# Reading a nanobody interface on a DNA glycosylase

The starting design is a nanobody (VHH) modelled against a helix and the neighbouring loops of a G:T/U mismatch-specific DNA glycosylase from Nitrospirota. All structures and binding outcomes described here are computed, and none has been measured.

Target sequence: MTKQPLLPDHLRPELNIVFVGINPGRRSAELGHHYAGHSNRFWKLIYDANLVPEPLSYRDDGRLPEWGLGLTNLVSRSTASMASLTLQDYATSRLVLMEKILRYRPRVVALLGMTLYPILFPLEPKQAGRKPGPQPTTLCDATIVLLPNPSGRNASYPYHSMLEAFRTLTPWAKSGLKSRP

Starting nanobody: EVQLVESGGGLVQPGGSLTLSCAASGFPFIAYYMAWYRQAPGKKRELVAGINFSDITYYMDSVKGRFTISRDNAKNSVYLQMNSLRAEDTAVYYCATVSYTGKRVPLESEFRLWGQGTLVTVSS

Predicted complex (target, then binder):
């Protein structure tokens, strides 16, 4: 019997942007809140990119739909490392994610991790999905935006580069959000 | 393995019926647009029928009412039921796919994966 993590999705129909992580981190699963890891930069990034009007923490993850934002993961099972995820985990979870996107029909699916692109789009050329930002590929009518994994352990993307990538979501952000310098 | 494999082609008399099948593997089939193309000798390849992720269908005019496209997401398969076959339906039939899911029919150049084809011959 597979143990289900207690990390709920935060989804509703036709959100502007649904963020898709790879899987919950250990602390996130223990606390029941998305991106709760001590080094995770997600919450600061969405504020600095003007996707939310005030600084938030992982405790506020259930409020994101108020601003047209949603949260889910490709794999629901929490692991200490991505290396412990199997090919079966990806294949099964990929179908479940597609069913969620079909059900909720977000305008944008924002993939939080460069490795998510080839998992979801195996027919695209090897050169595809190598740069953060909007992709030419759609998924169930949703625009795909590819972003680096916001974990502080992601040495490939310093904060400023990651923030630039998050800012590519601005065209889909909910109207009326206040700018911050 | 990433592939599309057609089957069900053969020789049939005018007025007869055939069912073509296309089995898909290696990509998330449920979200993909599936299409049947055909190419007669010396002719350009042409879109016969298509079906998107929501089961919205397209048919070329000459096959409307005679051909039916369907998909079975549990079996990762798409089908073309061909009834009232005519000599001009003789062609190699190809299955093709792309992740595009908008309301327009995808252009031929947008399809990412093609099968090897199955021959349909309609002859007395």
């Amino acid at each position: 019997m597979t143990k289900q993590p207690l990390l709920p999705d935060h989804l509703r129909p036709e959100l502007n942007i649904v963020f898709v992580g790879i899987n919950p981190g250990r602390r996130s699963a223990e606390l029941g809140h998305h991106y709760a890891g001590h080094s995770n930069r997600f919450w600061k990034l969405i504020y600095d990119a003007n996707l939310v009007p005030e600084p938030l923490s992982y405790r506020d993850d259930g409020r994101l739909p108020e601003w047209g934002l949603g949260l889910t993961n490709l794999v629901s099972r929490s692991t200490a490392s991505m290396a412990s995820l199997t090919l079966q985990d990806y294949a099964t979870s990929r179908l479940v994610l597609m069913e969620k996107i079909l059900r909720y029909r977000p305008r944008v699916v924002a993939l939080l991790g460069m490795t998510l692109y080839p998992i979801l789009f195996p027919l695209e050329p090897k050169q595809a999905g190598r740069k953060p930002g909007p992709q030419p590929t759609t998924l169930c009518d949703a625009t795909i935006v590819l972003l680096p994994n916001p974990s502080g352990r992601n040495a490939s993307y310093p904060y400023h580069s990651m923030l630039e990538a998050f800012r590519t979501l601005t065209p889909w952000a909910k109207s009326g959000l206040k700018s911050r310098p | 393995e990433v592939q599309l494999v057609e089957s069900g082609g053969g020789l049939v008399q005018p007025g007869g019926s055939l069912t073509l099948s296309c089995a898909a593997s290696g990509f998330p089939f449920i979200a993909y647009y599936m299409a049947w193309y055909r190419q007669a000798p010396g002719k350009k390849r042409e879109l016969v029928a298509g079906i998107n992720f929501s089961d919205i269908t397209y048919y070329m005019d000459s096959v409307k009412g005679r051909f039916t496209i369907s998909r079975d997401n549990a079996k990762n398969s798409v089908y073309l039921q061909m009834n009232s076959l005519r000599a001009e339906d003789t062609a190699v039939y190809y299955c093709a796919t792309v992740s595009y899911t908008g309301k327009r029919v995808p252009l031929e150049s947008e399809f990412r994966l093609w099968g090897q084809g199955t021959l349909v011959t309609v002859s007395s």

Residues are numbered sequentially along each chain, without an antibody numbering scheme. In the binder's CDR1, Pro28, Ile30 and Ala31 gather around Met98 of the target helix. Phe53 of CDR2 lies against target Leu102, Cys140 and Asp141. The binder's Val2, Phe27, Tyr32 and Leu113 surround Leu123 in a target loop, and Arg112 of CDR3 forms a salt bridge with the target's adjacent Glu124. This design is our first lead, and each variant is built on and compared with the current lead.

## Variant 1: F27I + F53H + T101K

F27I + F53H + T101K underperforms the starting design in silico. The variant cannot be placed reliably, so we can reason only from the old contacts. Replacing binder Phe27 and Phe53 may cost packing against target Leu123 and Leu102, while lysine brings a long, charged side chain to a position that only grazes the target in the lead.

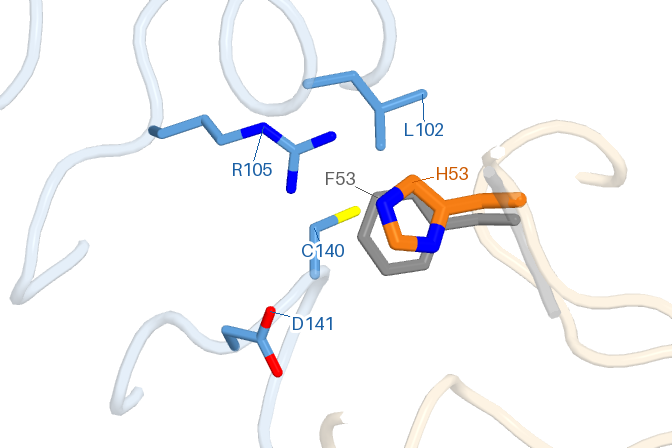
F53H beside target Leu102, Arg105, Cys140 and Asp141, with the old side chain gray, the new one orange and target residues blue. Dashes in these pictures mark polar contacts in a single prediction; only those that persist from model to model count as bonds in the text.

## Variant 2: T97W + R112Y

The pair T97W + R112Y also underperforms, and yields no trustworthy pose. Tyrosine cannot reproduce the salt bridge from binder Arg112 to target Glu124. Tryptophan may be too large where binder Thr97 brushes target Leu123. Either change could be responsible.

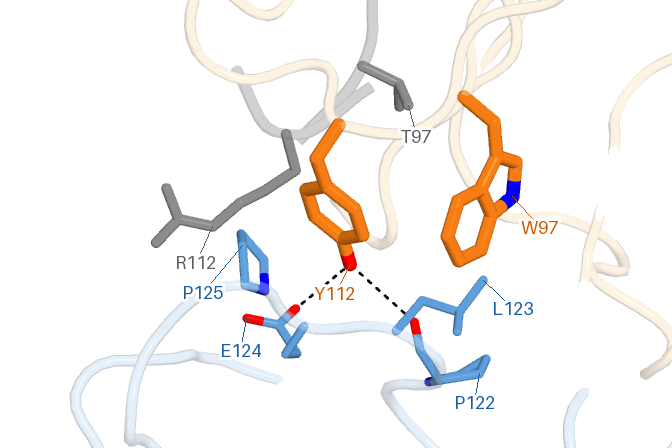
R112Y and T97W near target Pro122, Leu123, Glu124 and Pro125.

## Variant 3: P28W + R112I

With P28W + R112I, the design underperforms in silico and its placement is uncertain. In the lead, the binder's compact Pro28 fits against target Arg94, Met98 and Pro122, where an indole ring may lack room. The charge at binder position 112 is removed too, so the causes cannot be separated.

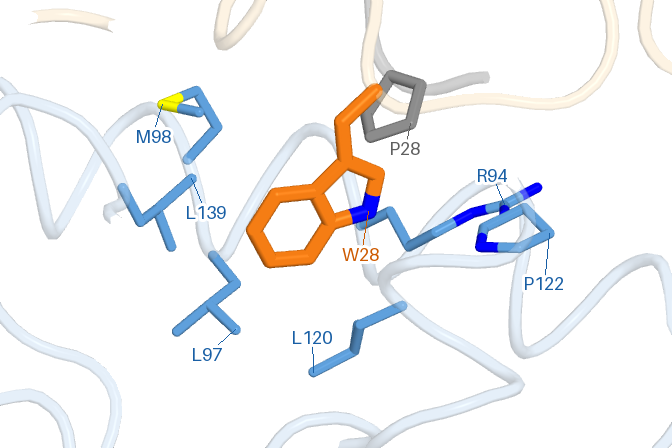
P28W among target residues including Arg94, Met98 and Pro122.

## Variant 4: S54R + T101S

S54R + T101S outperforms the starting design in silico and becomes the current lead. Binder Ser54 has no lasting contact, whereas arginine reaches target Glu99 to form a salt bridge and rests against Leu102. At binder position 101, threonine's glancing contact gives way to a serine that packs against target Cys140 and hydrogen-bonds to its backbone. Both are plausible contributors.

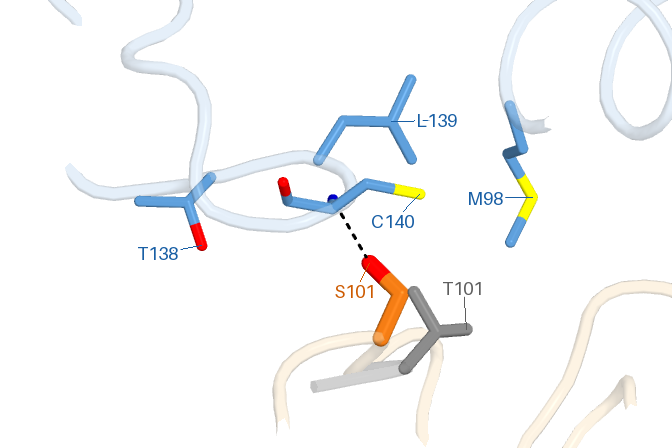
T101S near target Thr138, Leu139 and Cys140, with the old binder laid onto the new pose.

## Variant 5: S99G + S101F + L113P

Combining S99G + S101F + L113P gives a variant that underperforms the current lead, with no dependable pose. The mutations remove the hydroxyls through which binder Ser99 bonds to target Glu124 and binder Ser101 to the backbone of target Cys140. Proline also replaces a leucine that lies against target Leu123. Lost contacts and an altered CDR3 shape are both reasonable suspects.

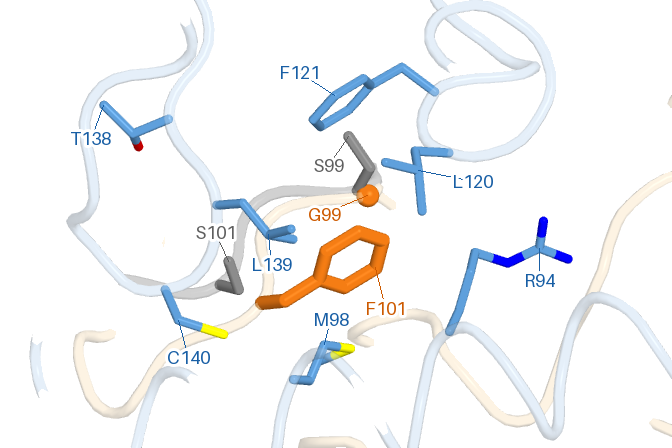
S101F and S99G with target residues including Arg94, Phe121 and Cys140.

## Variant 6: S101T

Restoring threonine with S101T leaves performance about level in silico, and the lead keeps serine. Binder Thr101 retains the hydrogen bond to the backbone of target Cys140 and adds packing against Met98. Either small hydroxyl residue serves here, which suggests that S54R supplies most of the gain in variant 4.

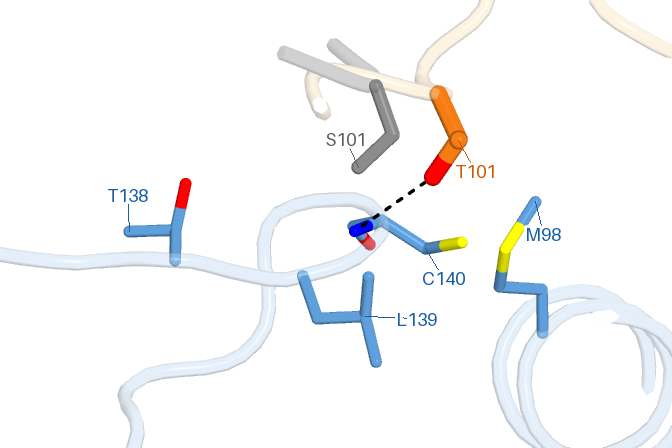
S101T beside target Met98, Thr138, Leu139 and Cys140.

## Variant 7: A31T

A31T outperforms the current lead in silico and is carried forward. In the lead, binder Ala31 simply rests against target Arg94. Threonine hydrogen-bonds to that arginine through both backbone and side chain, and extends the packing to target Leu95 and Met98.

Its hydroxyl and methyl groups seem well matched to a helix face that is partly polar and partly hydrophobic. The gain comes even though binder Ser99 loses its backbone hydrogen bond to target Arg94, and binder Lys103 approaches the like charge of target Arg105.

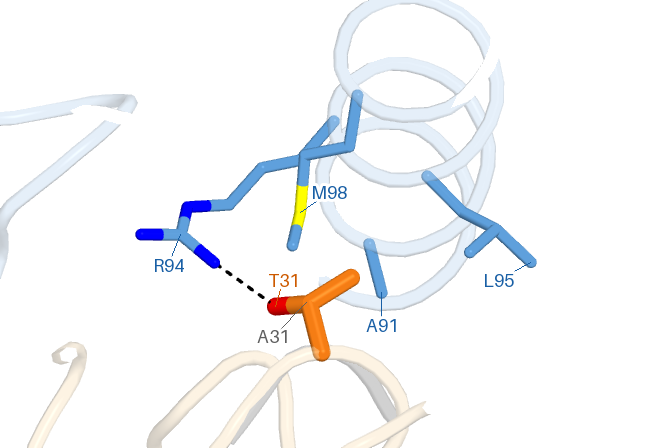
A31T against target Ala91, Arg94, Leu95 and Met98.

## Variant 8: G26H + Y32A + F53Y

G26H + Y32A + F53Y underperforms by a wide margin. The pose shifts, and binder Ala32 loses the contact that tyrosine makes with target Leu123, while binder His26 only skims target Arg94. Binder Tyr53 gains hydrogen bonds to target Asp141 and the Cys140 backbone, but lacks phenylalanine's packing against Leu95 and Met98. New hydrogen bonds evidently do not guarantee a better design.

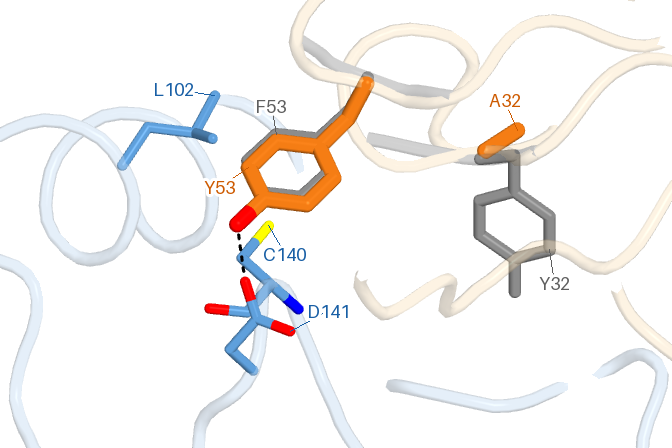
F53Y and Y32A with target Leu102, Cys140 and Asp141, the old binder superimposed on the new pose.

## Variant 9: G26H

On its own, G26H underperforms in silico. Glycine and histidine both make only marginal contact with target Leu87, and binder Ser99 even gains a hydrogen bond to target Arg94, so the contacts do not explain the result. Perhaps CDR1 benefits from glycine's backbone freedom. The loss is smaller than in variant 8, suggesting that Y32A, F53Y or both add to the damage there.

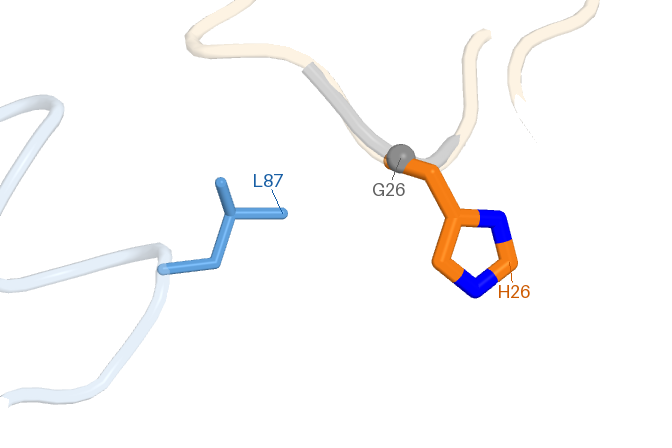
G26H near target Leu87.

## Variant 10: T31Y + R54N + L113I

The variant carrying T31Y + R54N + L113I underperforms heavily, and no reliable arrangement of the complex emerges. A bulky tyrosine may not fit where binder Thr31 meets the target helix, and asparagine cannot keep the salt bridge from binder Arg54 to target Glu99. Isoleucine also changes the shape offered to target Leu123. How much each change costs is unknown.

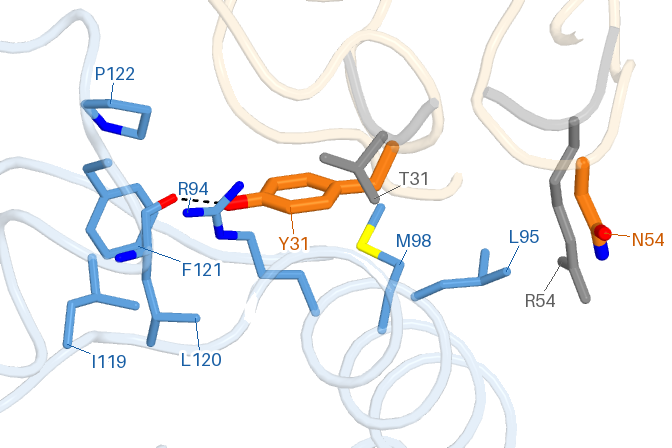
T31Y and R54N with target residues including Arg94, Leu95, Met98 and Phe121.

## Variant 11: T31V + R54K + S99M

T31V + R54K + S99M outperforms the current lead in silico and replaces it. The binder settles into a different pose. Its Val31 gives up threonine's hydrogen bonds to target Arg94 and sits among target Met98, Leu102, Leu139 and Cys140. Binder Met99 packs against target Phe121 and Thr137, where serine makes only faint contacts.

At binder position 54, the salt bridge moves from target Glu99 to Asp141, although the lysine also lies near the positive target Arg105. Better hydrophobic packing is a plausible source of the gain, but this comparison cannot credit any one mutation.

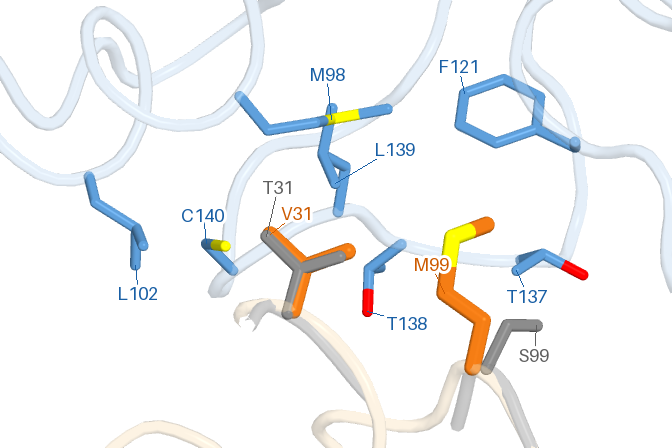
T31V and S99M with target Met98, Leu102, Phe121, Thr137 and Leu139, the old binder laid onto the new pose.

## Variant 12: V31T + V98G + M99S

V31T + V98G + M99S roughly ties with the current lead and is not kept. The pose shifts again, returning binder Thr31 to its hydrogen bonds with target Arg94. Binder Ser99 bonds to target Glu124 in place of methionine's packing, and binder Gly98 brushes target Leu123 where valine has no steady contact. A more polar set of contacts can apparently do about as well in a different pose.

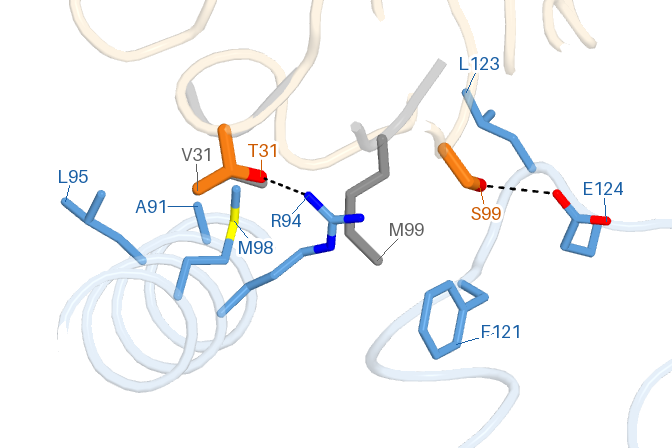
V31T and M99S with target Arg94, Met98, Phe121 and Glu124, the old binder overlaid on the new pose.

## Variant 13: K54N + S101N

Introducing K54N + S101N makes the design underperform in silico. Binder Asn54 replaces the like-charge encounter with target Arg105 by a hydrogen bond, but forfeits the salt bridge to Asp141. Binder Asn101, like serine, hydrogen-bonds to the target loop around Thr138 and Asp141, though it no longer packs against the latter. Binder Arg112 also slips off target Leu123. The lost salt bridge may matter, but it is not tested alone.

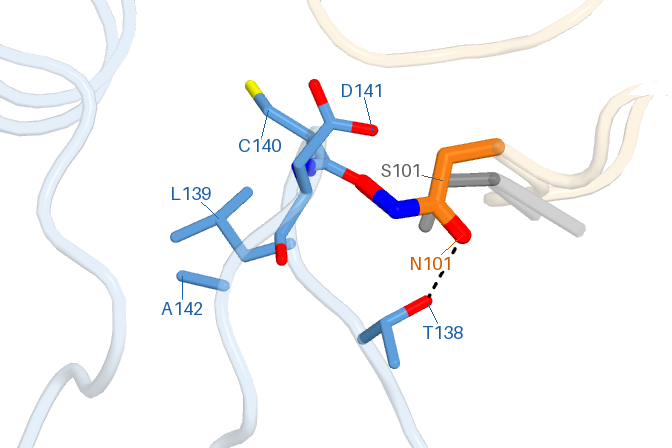
S101N beside the target segment from Thr138 to Ala142.

## Variant 14: G26I + F27Y + V31Q

G26I + F27Y + V31Q underperforms the current lead severely and cannot be positioned with confidence. Glutamine is longer and more polar than binder Val31, probably a poor match for the patch around target Met98 and Leu139. Losing binder Gly26, or adding a hydroxyl to the ring that meets target Leu123, could also contribute.

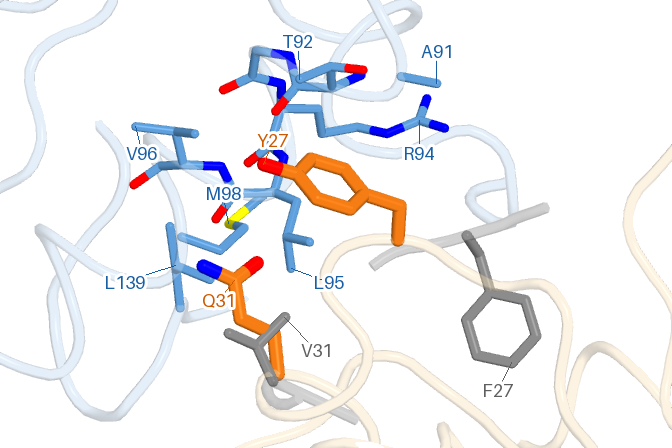
V31Q and F27Y with target Arg94, Leu95, Met98 and Leu139, the variant laid onto the earlier design's pose.

## Variant 15: K54R

K54R makes no appreciable difference in silico, so lysine stays. Arginine keeps both the salt bridge to target Asp141 and the proximity to target Arg105. Positive charge appears to count for more here than the shape of the group carrying it.

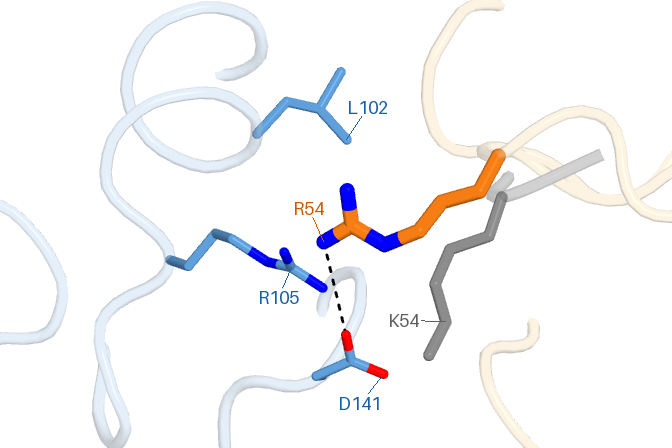
K54R near target Leu102, Arg105 and Asp141.

## Variant 16: M99S

Taken alone, M99S underperforms in silico, and the lead retains methionine. Serine only grazes target Arg94 and Phe121, losing methionine's packing against Phe121 and Thr137. Binder Ile30 and Val31 also lose contact with target Leu102, so Met99 may help keep CDR1 seated. Its value seems to depend on context, since serine is tolerated alongside Thr31 and Gly98 in variant 12.

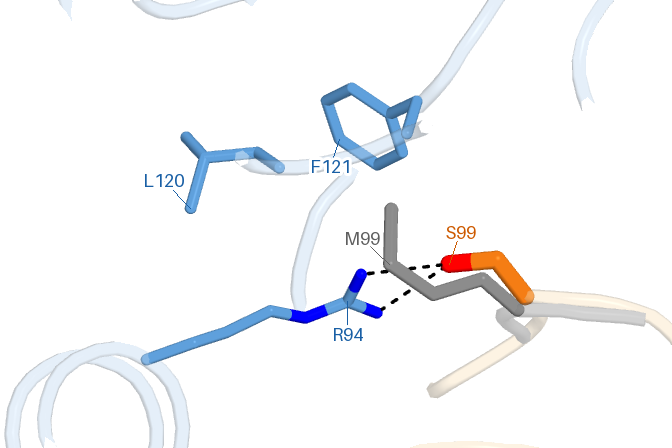
M99S near target Arg94, Leu120 and Phe121, with the old binder laid onto the new pose.

## The final design: A31V + S54K + S99M + T101S

The overall best is variant 11. It far outperforms the starting design in silico, and its interface is predicted with moderate confidence.

Final nanobody: EVQLVESGGGLVQPGGSLTLSCAASGFPFIVYYMAWYRQAPGKKRELVAGINFKDITYYMDSVKGRFTISRDNAKNSVYLQMNSLRAEDTAVYYCATVMYSGKRVPLESEFRLWGQGTLVTVSS

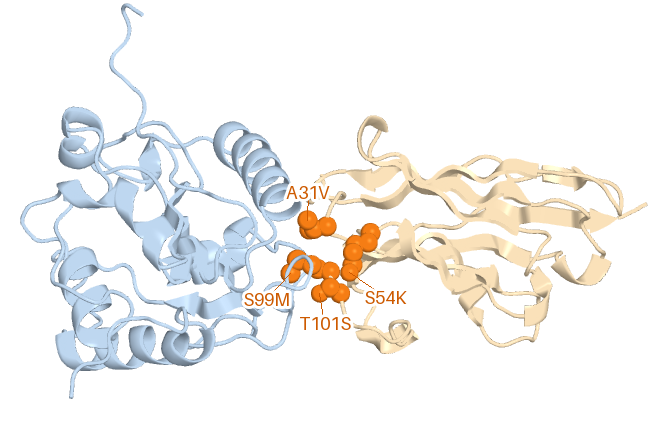
The whole final complex, with the target pale blue, the binder pale orange and side chains that differ from the start as orange spheres.

## What this target wants from a binder

The predictions favor compact, mostly hydrophobic side chains at binder positions 28, 30 and 31, around target Met98. Valine at 31 suits the final pose, while threonine suits an alternative that engages target Arg94. With Val31, a long hydrophobic methionine at binder position 99, reaching target Phe121, is preferred to serine.

They also favor a positive charge, lysine or arginine, at binder position 54, and a small hydroxyl residue at 101 beside the target's Cys140 loop. Binder Phe53 spans target Leu102 and that loop, while binder Phe27, Tyr32, Arg112 and Leu113 enclose target Leu123. Keeping these residues looks prudent, although they are only ever changed in combination with others.

The clearest changes to avoid are histidine in place of binder Gly26 and serine alone in place of Met99. On the weaker evidence of combined mutations, the predictions also disfavor large aromatics at binder positions 28, 31, 97 and 101, glutamine at 31, and neutral residues at 54 or 112.